The target is a Rieske (2Fe-2S) protein from the Bacteroidota/Chlorobiota group: MMNEATQKLCKVTELHESEGKRFIVNGEDIAVFKVGEKIHAIGNICPHQHAAAIYTGFIEDGHVYCPIHGWRFDLETGQKDSGNRGLKIYPVEIKNGHVWVTVENEEPHWKW

The starting binder is a 112-residue nanobody: EVQLVESGGGLVQAGGSLRLSCVASGIDVSELFLAWYRQPPGNERDWVATINKDVTFYADSVKGRFTVSRDNAKNTLYLQMNSLEPEDTATYYCWDIRRHIWGQGTLVTVSS

Computed backbone of the complex, before any changes:
Amino acid sequence: MMNEATQKLCKVTELHESEGKRFIVNGEDIAVFKVGEKIHAIGNICPHQHAAAIYTGFIEDGHVYCPIHGWRFDLETGQKDSGNRGLKIYPVEIKNGHVWVTVENEEPHWKW
Amino acid sequence: EVQLVESGGGLVQAGGSLRLSCVASGIDVSELFLAWYRQPPGNERDWVATINKDVTFYADSVKGRFTVSRDNAKNTLYLQMNSLEPEDTATYYCWDIRRHIWGQGTLVTVSS
């Protein structure tokens, strides 16, 4: 069973429409976007150049575009193209005016 | 309506410096997702550097030698190229990532 940790990121009021915000949570580099009433947490490392650039990307038609080479990723699924996996999607909750993200923790390595 | 015009290219000896300019019209340069690309003779266009607002990214091959910046008053994006090497020889293009608009390019030749 994987361990999951929910971590408070920021107040909802700190997120501005279609503007990304970067967080490091349990070693995961995460880009967070508010698009309308939805808050999305998506992997921040662009796979083409392995740059932590997604949080600076622009939002269009439910996608975030990497500002380096213009690859686009679906905010709901993380997919780059139809059927292709691109970026990890992280569960988000809003509690008491704050944004919380869930990141799977690695199990301790055991020798047994 | 958006147009990009590059200038500043020329012949320079290895170890030298050049500053390229990309003048934007039809939109403020502060509102653009702009990148520098280059096309070495007989090769495909390669990414060089990107600026999005105040965040910059560089290809590994130019990191530490090239600096991208902008001057909003002149509506101009700059690429400062230092410690030039013969492999930097290329036509350099300014590219609007969102609108897929390219400038006409400016040729840089670095002689050994």
């Amino acid at each position: 069973m994987m361990n999951e940790a929910t971590q408070k990121l920021c107040k909802v009021t700190e997120l501005h429409e279609s503007e990304g915000k970067r967080f490091i949570v349990n070693g995961e580099d995460i880009a967070v976007f508010k698009v309308g009433e939805k808050i999305h947490a998506i992997g921040n490392i662009c796979p083409h150049q392995h740059a932590a650039a997604i949080y600076t990307g622009f939002i269009e038609d439910g996608h975030v575009y990497c500002p380096i080479h213009g690859w686009r990723f679906d905010l709901e699924t993380g997919q780059k193209d139809s059927g292709n996996r691109g970026l990890k999607i992280y569960p988000v909750e809003i509690k008491n005016g704050h944004v919380w993200v869930t990141v799977e923790n690695e199990e301790p390595h055991w020798k047994w | 309506e958006v147009q990009l015009v590059e200038s500043g290219g020329g012949l320079v000896q290895a170890g030298g410096s050049l500053r390229l300019s990309c003048v934007a019209s039809g939109i403020d340069v502060s509102e653009l997702f702009l990148a520098w690309y280059r096309q070495p003779p007989g090769n495909e266009r390669d990414w060089v550097a990107t600026i999005n607002k105040d965040v910059t990214f560089y290809a590994d091959s130019v990191k530490g030698r090239f600096t991208v910046s902008r001057d909003n008053a002149k509506n101009t994006l700059y690429l400062q190229m230092n410690s030039l090497e013969p492999e930097d020889t290329a036509t350099y293009y300014c590219w609007d990532i969102r609108r897929h608009i390219w400038g006409q390019g400016t040729l840089v030749t670095v002689s050994s």

The site centres on target residues Tyr55 to Glu60 and Cys66 to Gly70, with Glu19, Gln49 and Ala51 to Ala53 contributing from loops. At the start, the binder's Phe33 (CDR1) lies against target Gly57, Phe58 and Pro67, and its Phe57 (CDR2) against target Ala53 and Ile68. Its Arg98 (CDR3) forms a salt bridge with target Glu60.

Numbering is sequential along each chain, rather than by an antibody scheme, and residues are the binder's unless marked as the target's. All structures are predicted, and every shift in binding comes from a model's scoring of the interface, not from measurement.

Round 1 pairs Asn52Ala with Ile97Gln, and the result is expected to be a stronger binder, so it becomes the running best. Position 52 gives up a hydrogen bond to the backbone of target Thr56 and rests on target Pro67. Gln97 keeps isoleucine's contact with that proline, reaches target Phe58 and Gly70, and bonds to the backbone of target Cys66. Arg98 loses its salt bridge. The amide's reach may help, but neither change is tested alone.

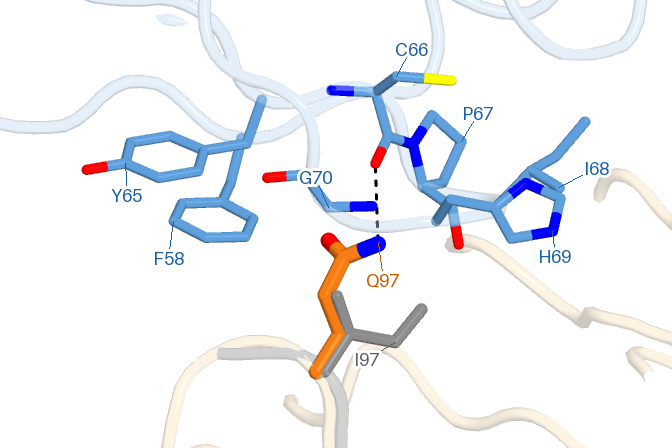
Ile97Gln beside target Phe58 and Cys66 to Gly70, with the old side chain gray, the new one orange and the target blue. Only one of the repeated predictions is pictured each time, with dashes for its possible hydrogen bonds; the description keeps to bonds found in a majority of the models.

Round 2, Val55Tyr with Gln97Ile, scores about level and is not kept. Isoleucine retreats to target Pro67 alone, while the new tyrosine touches the target's Tyr55 as well as its Thr56. A loss and a gain may be cancelling.

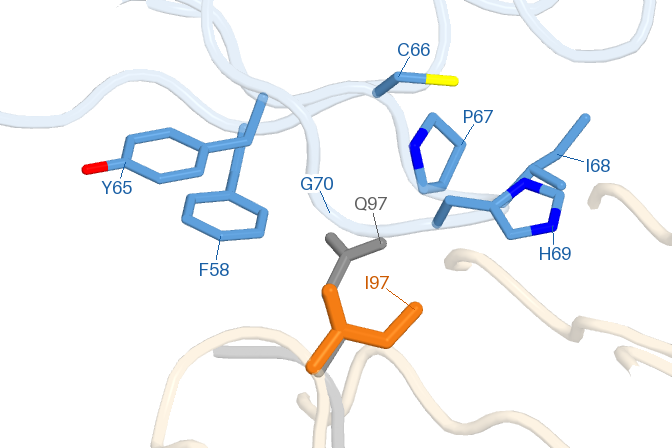
Gln97Ile near target Phe58, Cys66 and Pro67.

Ala52Ser, Phe57Tyr and Arg98Lys in round 3 leave predicted binding essentially unchanged, and the running best stands. Ser52 bonds to the backbone of target Thr56, Tyr57 bonds to that threonine and the backbone of target Ala52, and Lys98 stays on target Phe58. Extra hydrogen bonds need not pay, since they replace bonds to water.

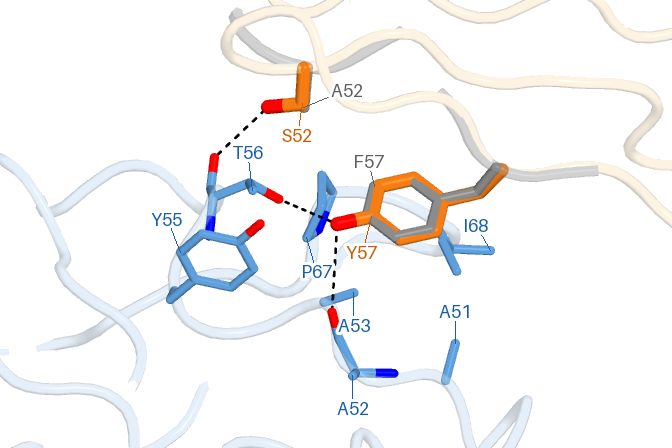
Phe57Tyr and Ala52Ser among target Ala52, Thr56, Pro67 and Ile68.

Round 4 combines Thr50Tyr, Phe57Val and Gln97Ile, and is far inferior by the score. The model cannot place this binder reliably, so there are no new contacts to read. The replaced residues all touched target Pro67 or Ile68, suggesting a disrupted fit around that loop.

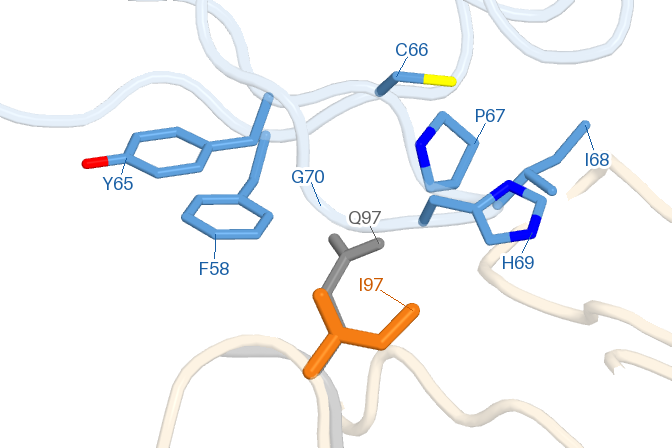
Gln97Ile near target Phe58 and Pro67, with the variant laid onto the earlier pose.

Thr50Ala, alone in round 5, makes little difference to the score and is left behind. Alanine only grazes target Pro67, but Phe57 now touches the proline, perhaps compensating. Framework Tyr37 loses its bond to the backbone of target Ile68. Threonine's hydroxyl seems dispensable here.

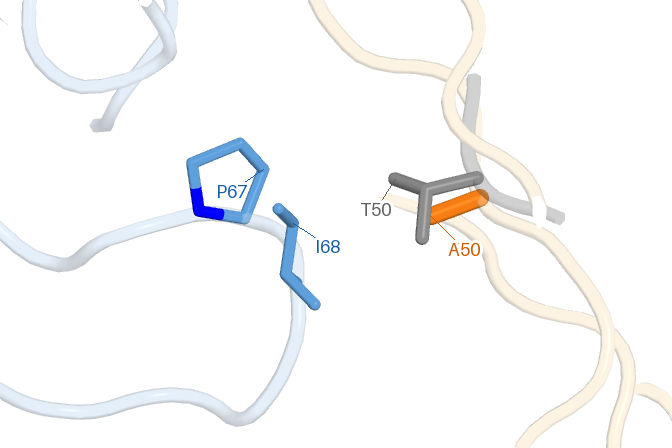
Thr50Ala beside target Pro67 and Ile68.

In round 6, Phe33Tyr, Lys53Arg and Arg98Lys roughly tie with the running best, which stays. Tyr33 adds contact with target Pro67 and a bond to the backbone of target Thr56. Where Lys53 only brushed the surface, arginine lies on target Glu19 and bonds to the backbone of target Gly20. Lys98 still meets target Phe58. These richer contacts don't explain the tie.

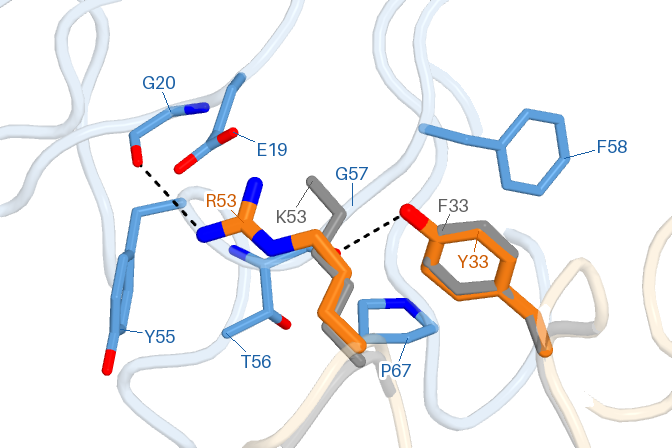
Phe33Tyr and Lys53Arg with target Glu19, Gly20, Thr56 and Pro67.

Round 7 brings Leu32Met, Lys53Arg and Phe57Tyr; the variant is superior by the score, and all three carry forward. Arg53 lies on target Glu19 and bonds to the backbones of target Ser18 and Gly57. Tyr57 preserves the ring's packing on target Ala53 and Ile68 and adds a bond to target Thr56. Position 32 has no lasting contact before or after. Arg53 and Tyr57 each appeared in a tie, so the gain may need the pair, Met32, or the absence of their earlier companions.

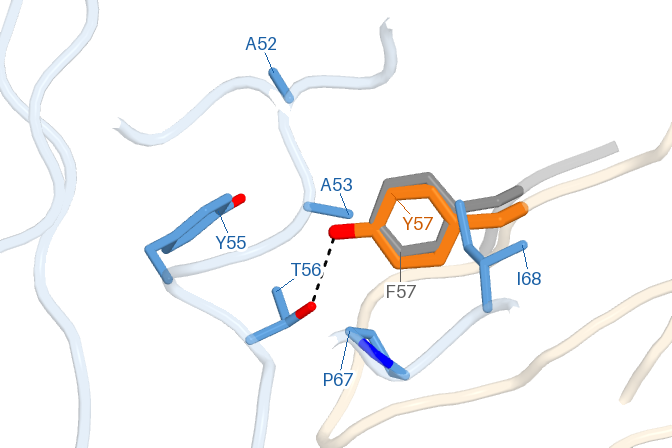
Phe57Tyr near target Ala53, Thr56 and Ile68.

With Tyr57Arg in round 8, the nanobody is expected to be a much weaker binder. No dependable pose emerges. A flexible, charged side chain is probably a poor substitute for a ring against nonpolar target Ala53 and Ile68.

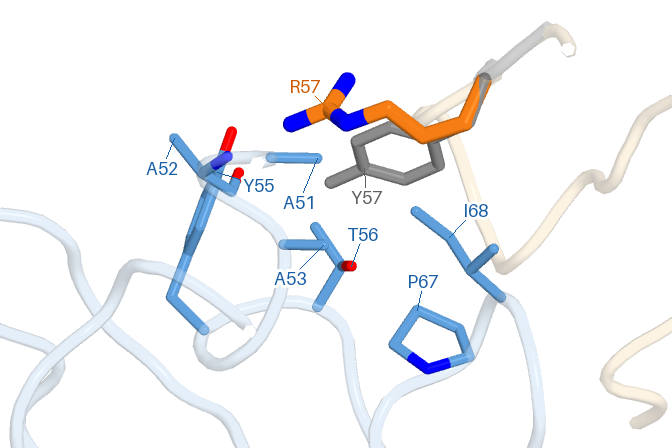
Tyr57Arg superimposed on the earlier pose, near target Ala53, Thr56 and Ile68.

Round 9 tests Arg53Gly, which is inferior by the score. The contacts with target Ser18, Glu19 and Gly57 vanish. This suggests that arginine's long polar reach is useful, though glycine may also loosen CDR2.

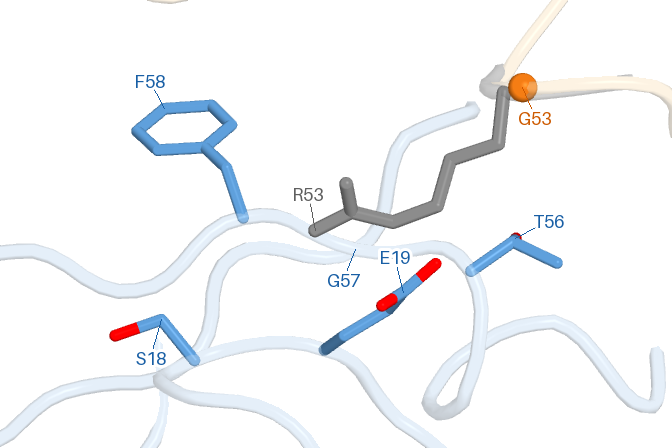
Arg53Gly beside target Ser18, Glu19 and Gly57.

Thr50Ile and Gln97Thr follow in round 10, and a far weaker binder is expected. Position 50 shifts from target Pro67 to target Ile68. Thr97 only skims the proline, losing target Phe58, Gly70 and the Cys66 backbone bond. Threonine is polar but probably too short, although added bulk at 50 could also be responsible.

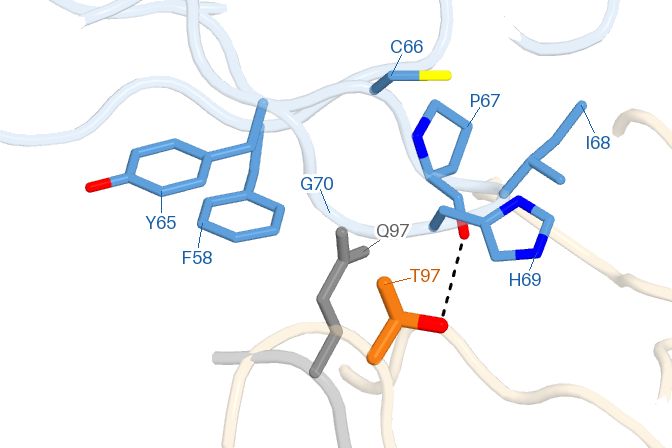
Gln97Thr facing target Phe58, Cys66, Pro67 and Gly70.

Round 11, Tyr57Ile, is far inferior by the score, and the binder's placement becomes uncertain. Hydrophobicity alone is apparently insufficient: a branched aliphatic group offers neither a flat face for target Ala53 and Ile68 nor a hydroxyl for target Thr56.

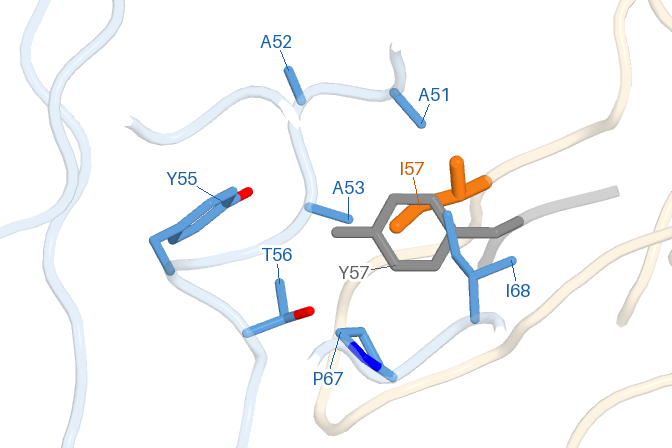
Tyr57Ile with target Ala53, Thr56 and Ile68.

Asp28Pro and Phe33Trp, in round 12, are expected to make a stronger binder, and both join the running best. Trp33 keeps the packing on target Gly57 and Phe58 and, with its indole NH available, bonds to the backbone of target Thr56. Arg53 trades its bond to target Gly57 for a salt bridge with target Glu19. Position 28 makes no steady contact either way, but proline could stiffen CDR1, so the credit may be shared.

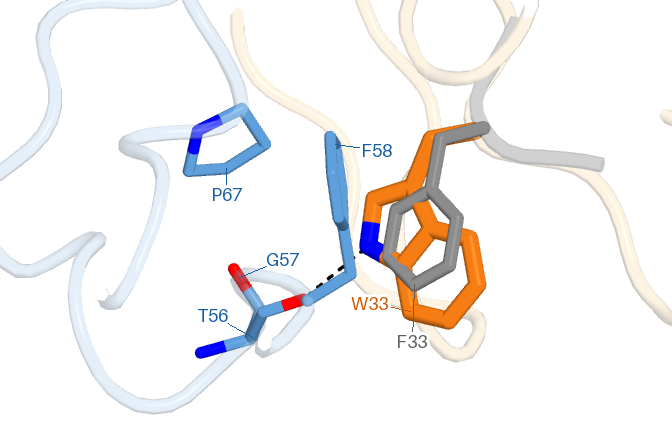
Phe33Trp beside target Thr56, Gly57 and Phe58.

Round 13 introduces Val55Trp, Tyr57Leu and Arg98Tyr, giving a design far inferior by the score. The model settles on no trustworthy arrangement. Losing the ring at 57 fits earlier results, but the charge facing target Glu60 also goes, and a bulky indole replaces the valine beside target Thr56.

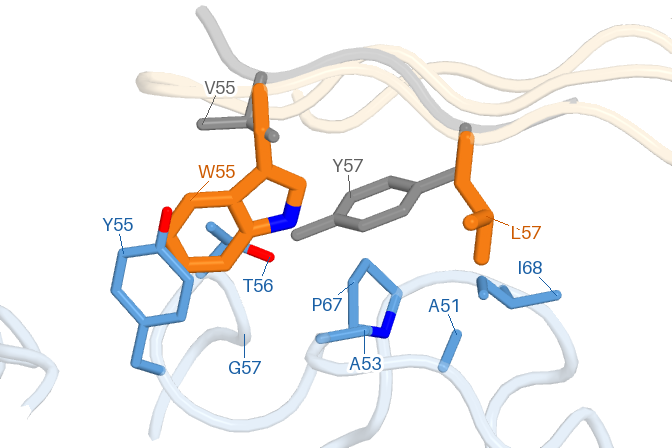
Tyr57Leu and Val55Trp overlaid on the earlier pose, near target Ala53, Thr56 and Ile68.

For round 14, Trp33Tyr with Val55Tyr, the expectation is a much weaker binder. Tyr33 retains tryptophan's contacts and adds target Pro67, while position 55 stays on target Thr56. Elsewhere, Tyr57 loses its backbone bond to target Ala52, Gln97 switches from target Cys66 to target Pro67, and Arg53 gains a backbone bond to target Tyr55. Both new tyrosines appeared in earlier ties, and the contacts don't readily explain so large a fall.

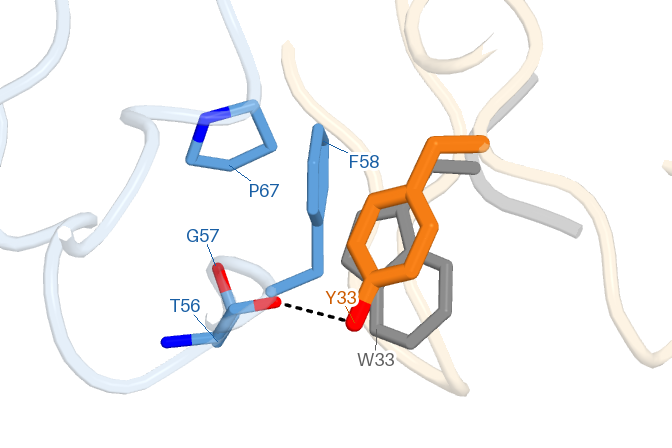
Trp33Tyr with target Thr56, Gly57, Phe58 and Pro67.

His100Lys in round 15 is superior by the score and is kept. Neither side chain steadily touches the target, but Gln97 moves its backbone bond from target Cys66 to target Ile68. An indirect effect through the shape of CDR3 is plausible, though unproven.

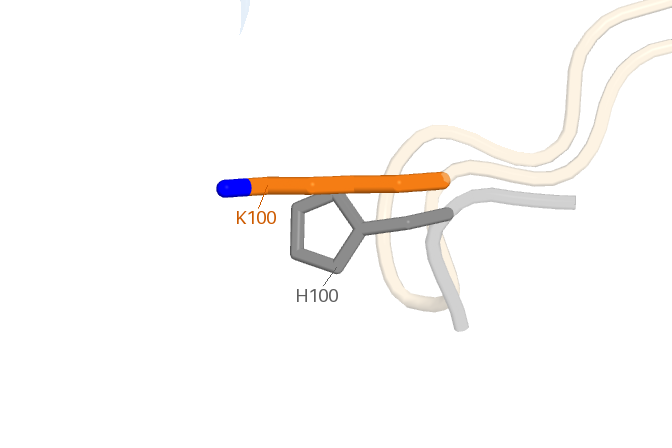
His100Lys, with no target residue close enough to draw.

Round 16 makes Tyr57Gly and Arg98Gly, and the variant is expected to bind far more weakly. It cannot be positioned with confidence. The ring on target Ala53 and Ile68 and the partner for target Glu60 are both removed, and the glycines may make their loops floppier.

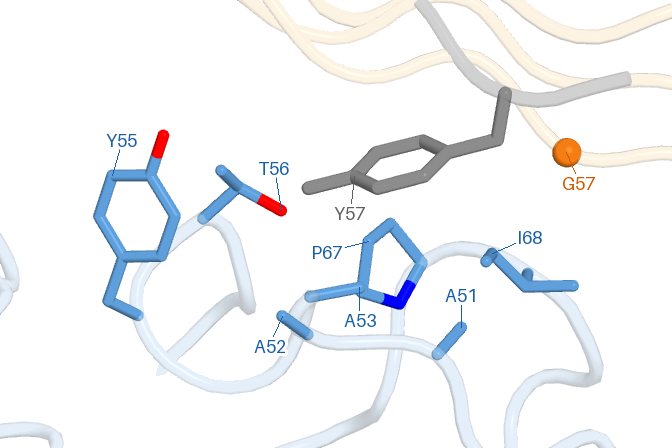
Tyr57Gly near target Ala53, Thr56 and Ile68.

Ala52Leu, Tyr57Arg and Arg98Phe come together in round 17 and are far inferior by the score, again without a credible pose. Tyr57Arg did this alone, so little can be concluded about leucine beside target Thr56 and Pro67, or phenylalanine opposite target Glu60.

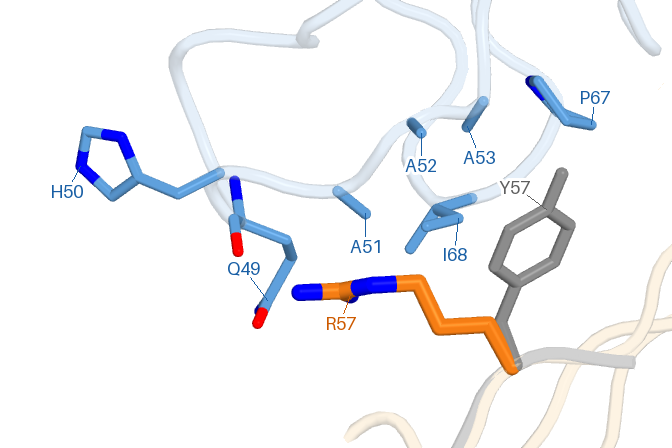
Tyr57Arg placed on the earlier pose, among target Gln49 to Ala53, Pro67 and Ile68.

In round 18, Thr50Pro and Arg98His are expected to give a much weaker binder. His98 still touches target Phe58 but loses the salt bridge to target Glu60. Pro50 leaves target Pro67 for target Ile68, as isoleucine did. Tyr57 loses its bond to target Ala52, and Gln97's bond moves from target Ile68 to target Pro67. Since round 1 improved despite losing the salt bridge, distortion by proline may be part of the cost.

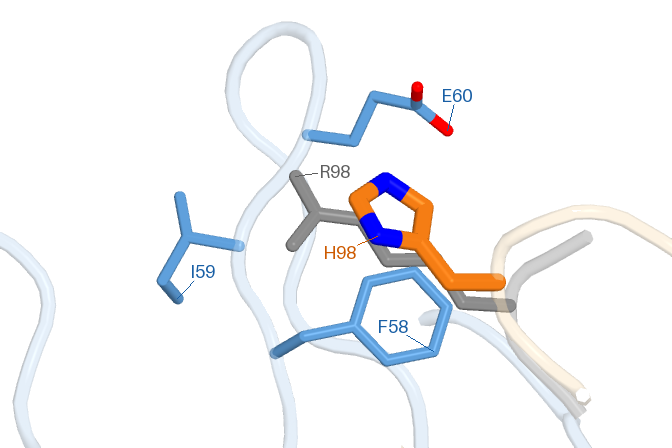
Arg98His beside target Phe58, Ile59 and Glu60.

Round 19 tries Ala52Ser alone, and it is inferior by the score. Serine stays on target Pro67 and bonds to the backbone and side chain of target Thr56, while Tyr57 loses its own bond to that threonine. The hydroxyls may compete in this setting, although they coexisted in the level result of round 3.

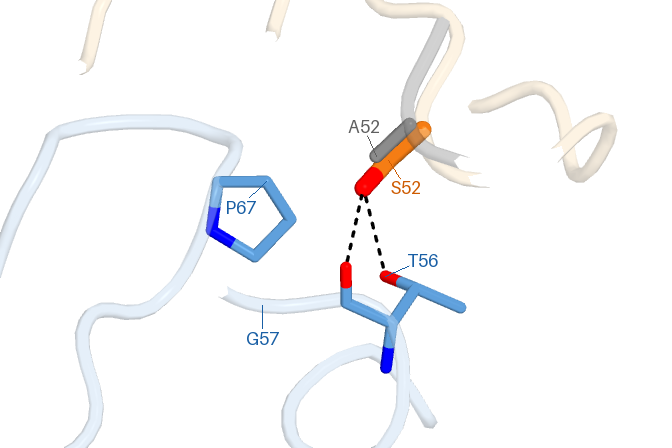
Ala52Ser near target Thr56, Gly57 and Pro67.

The overall best is the round 15 design, expected to be a far stronger binder than the start. It carries Asp28Pro, Leu32Met, Phe33Trp, Asn52Ala, Lys53Arg, Phe57Tyr, Ile97Gln and His100Lys: EVQLVESGGGLVQAGGSLRLSCVASGIPVSEMWLAWYRQPPGNERDWVATIARDVTYYADSVKGRFTVSRDNAKNTLYLQMNSLEPEDTATYYCWDQRRKIWGQGTLVTVSS

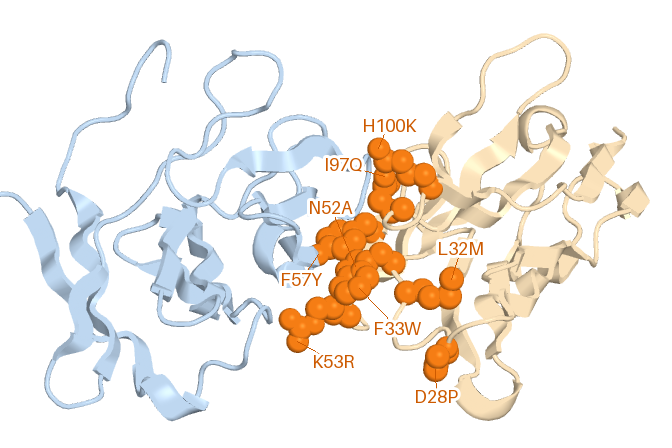
The final complex, with the target pale blue, the binder pale orange and the changed side chains as orange spheres.

Against this target, the predictions favor side chains that combine packing with hydrogen bonds to exposed backbone. The clearest preference is an aromatic ring at binder position 57, where tyrosine covers target Ala53 and Ile68 and bonds to target Ala52 and Thr56. The best design also sets tryptophan at 33 over target Gly57 and Phe58, and glutamine at 97 within reach of the backbone around target Pro67, though neither was tested alone. Long, positive side chains at 53 and 98 suit target Glu19 and Glu60, while framework Tyr37 and Trp47 hold target Ile68.

The predictions also favor compact residues between these anchors: threonine at 50 (alanine is tolerated), alanine at 52 and, less certainly, valine at 55. Lysine is preferred to histidine at 100 despite making no steady contact. The changes to avoid are a nonaromatic residue at 57, glycine at 53 and, judging only from combined changes, bulk or proline at 50. A new polar group also deserves caution wherever it might take over a neighbour's hydrogen bond.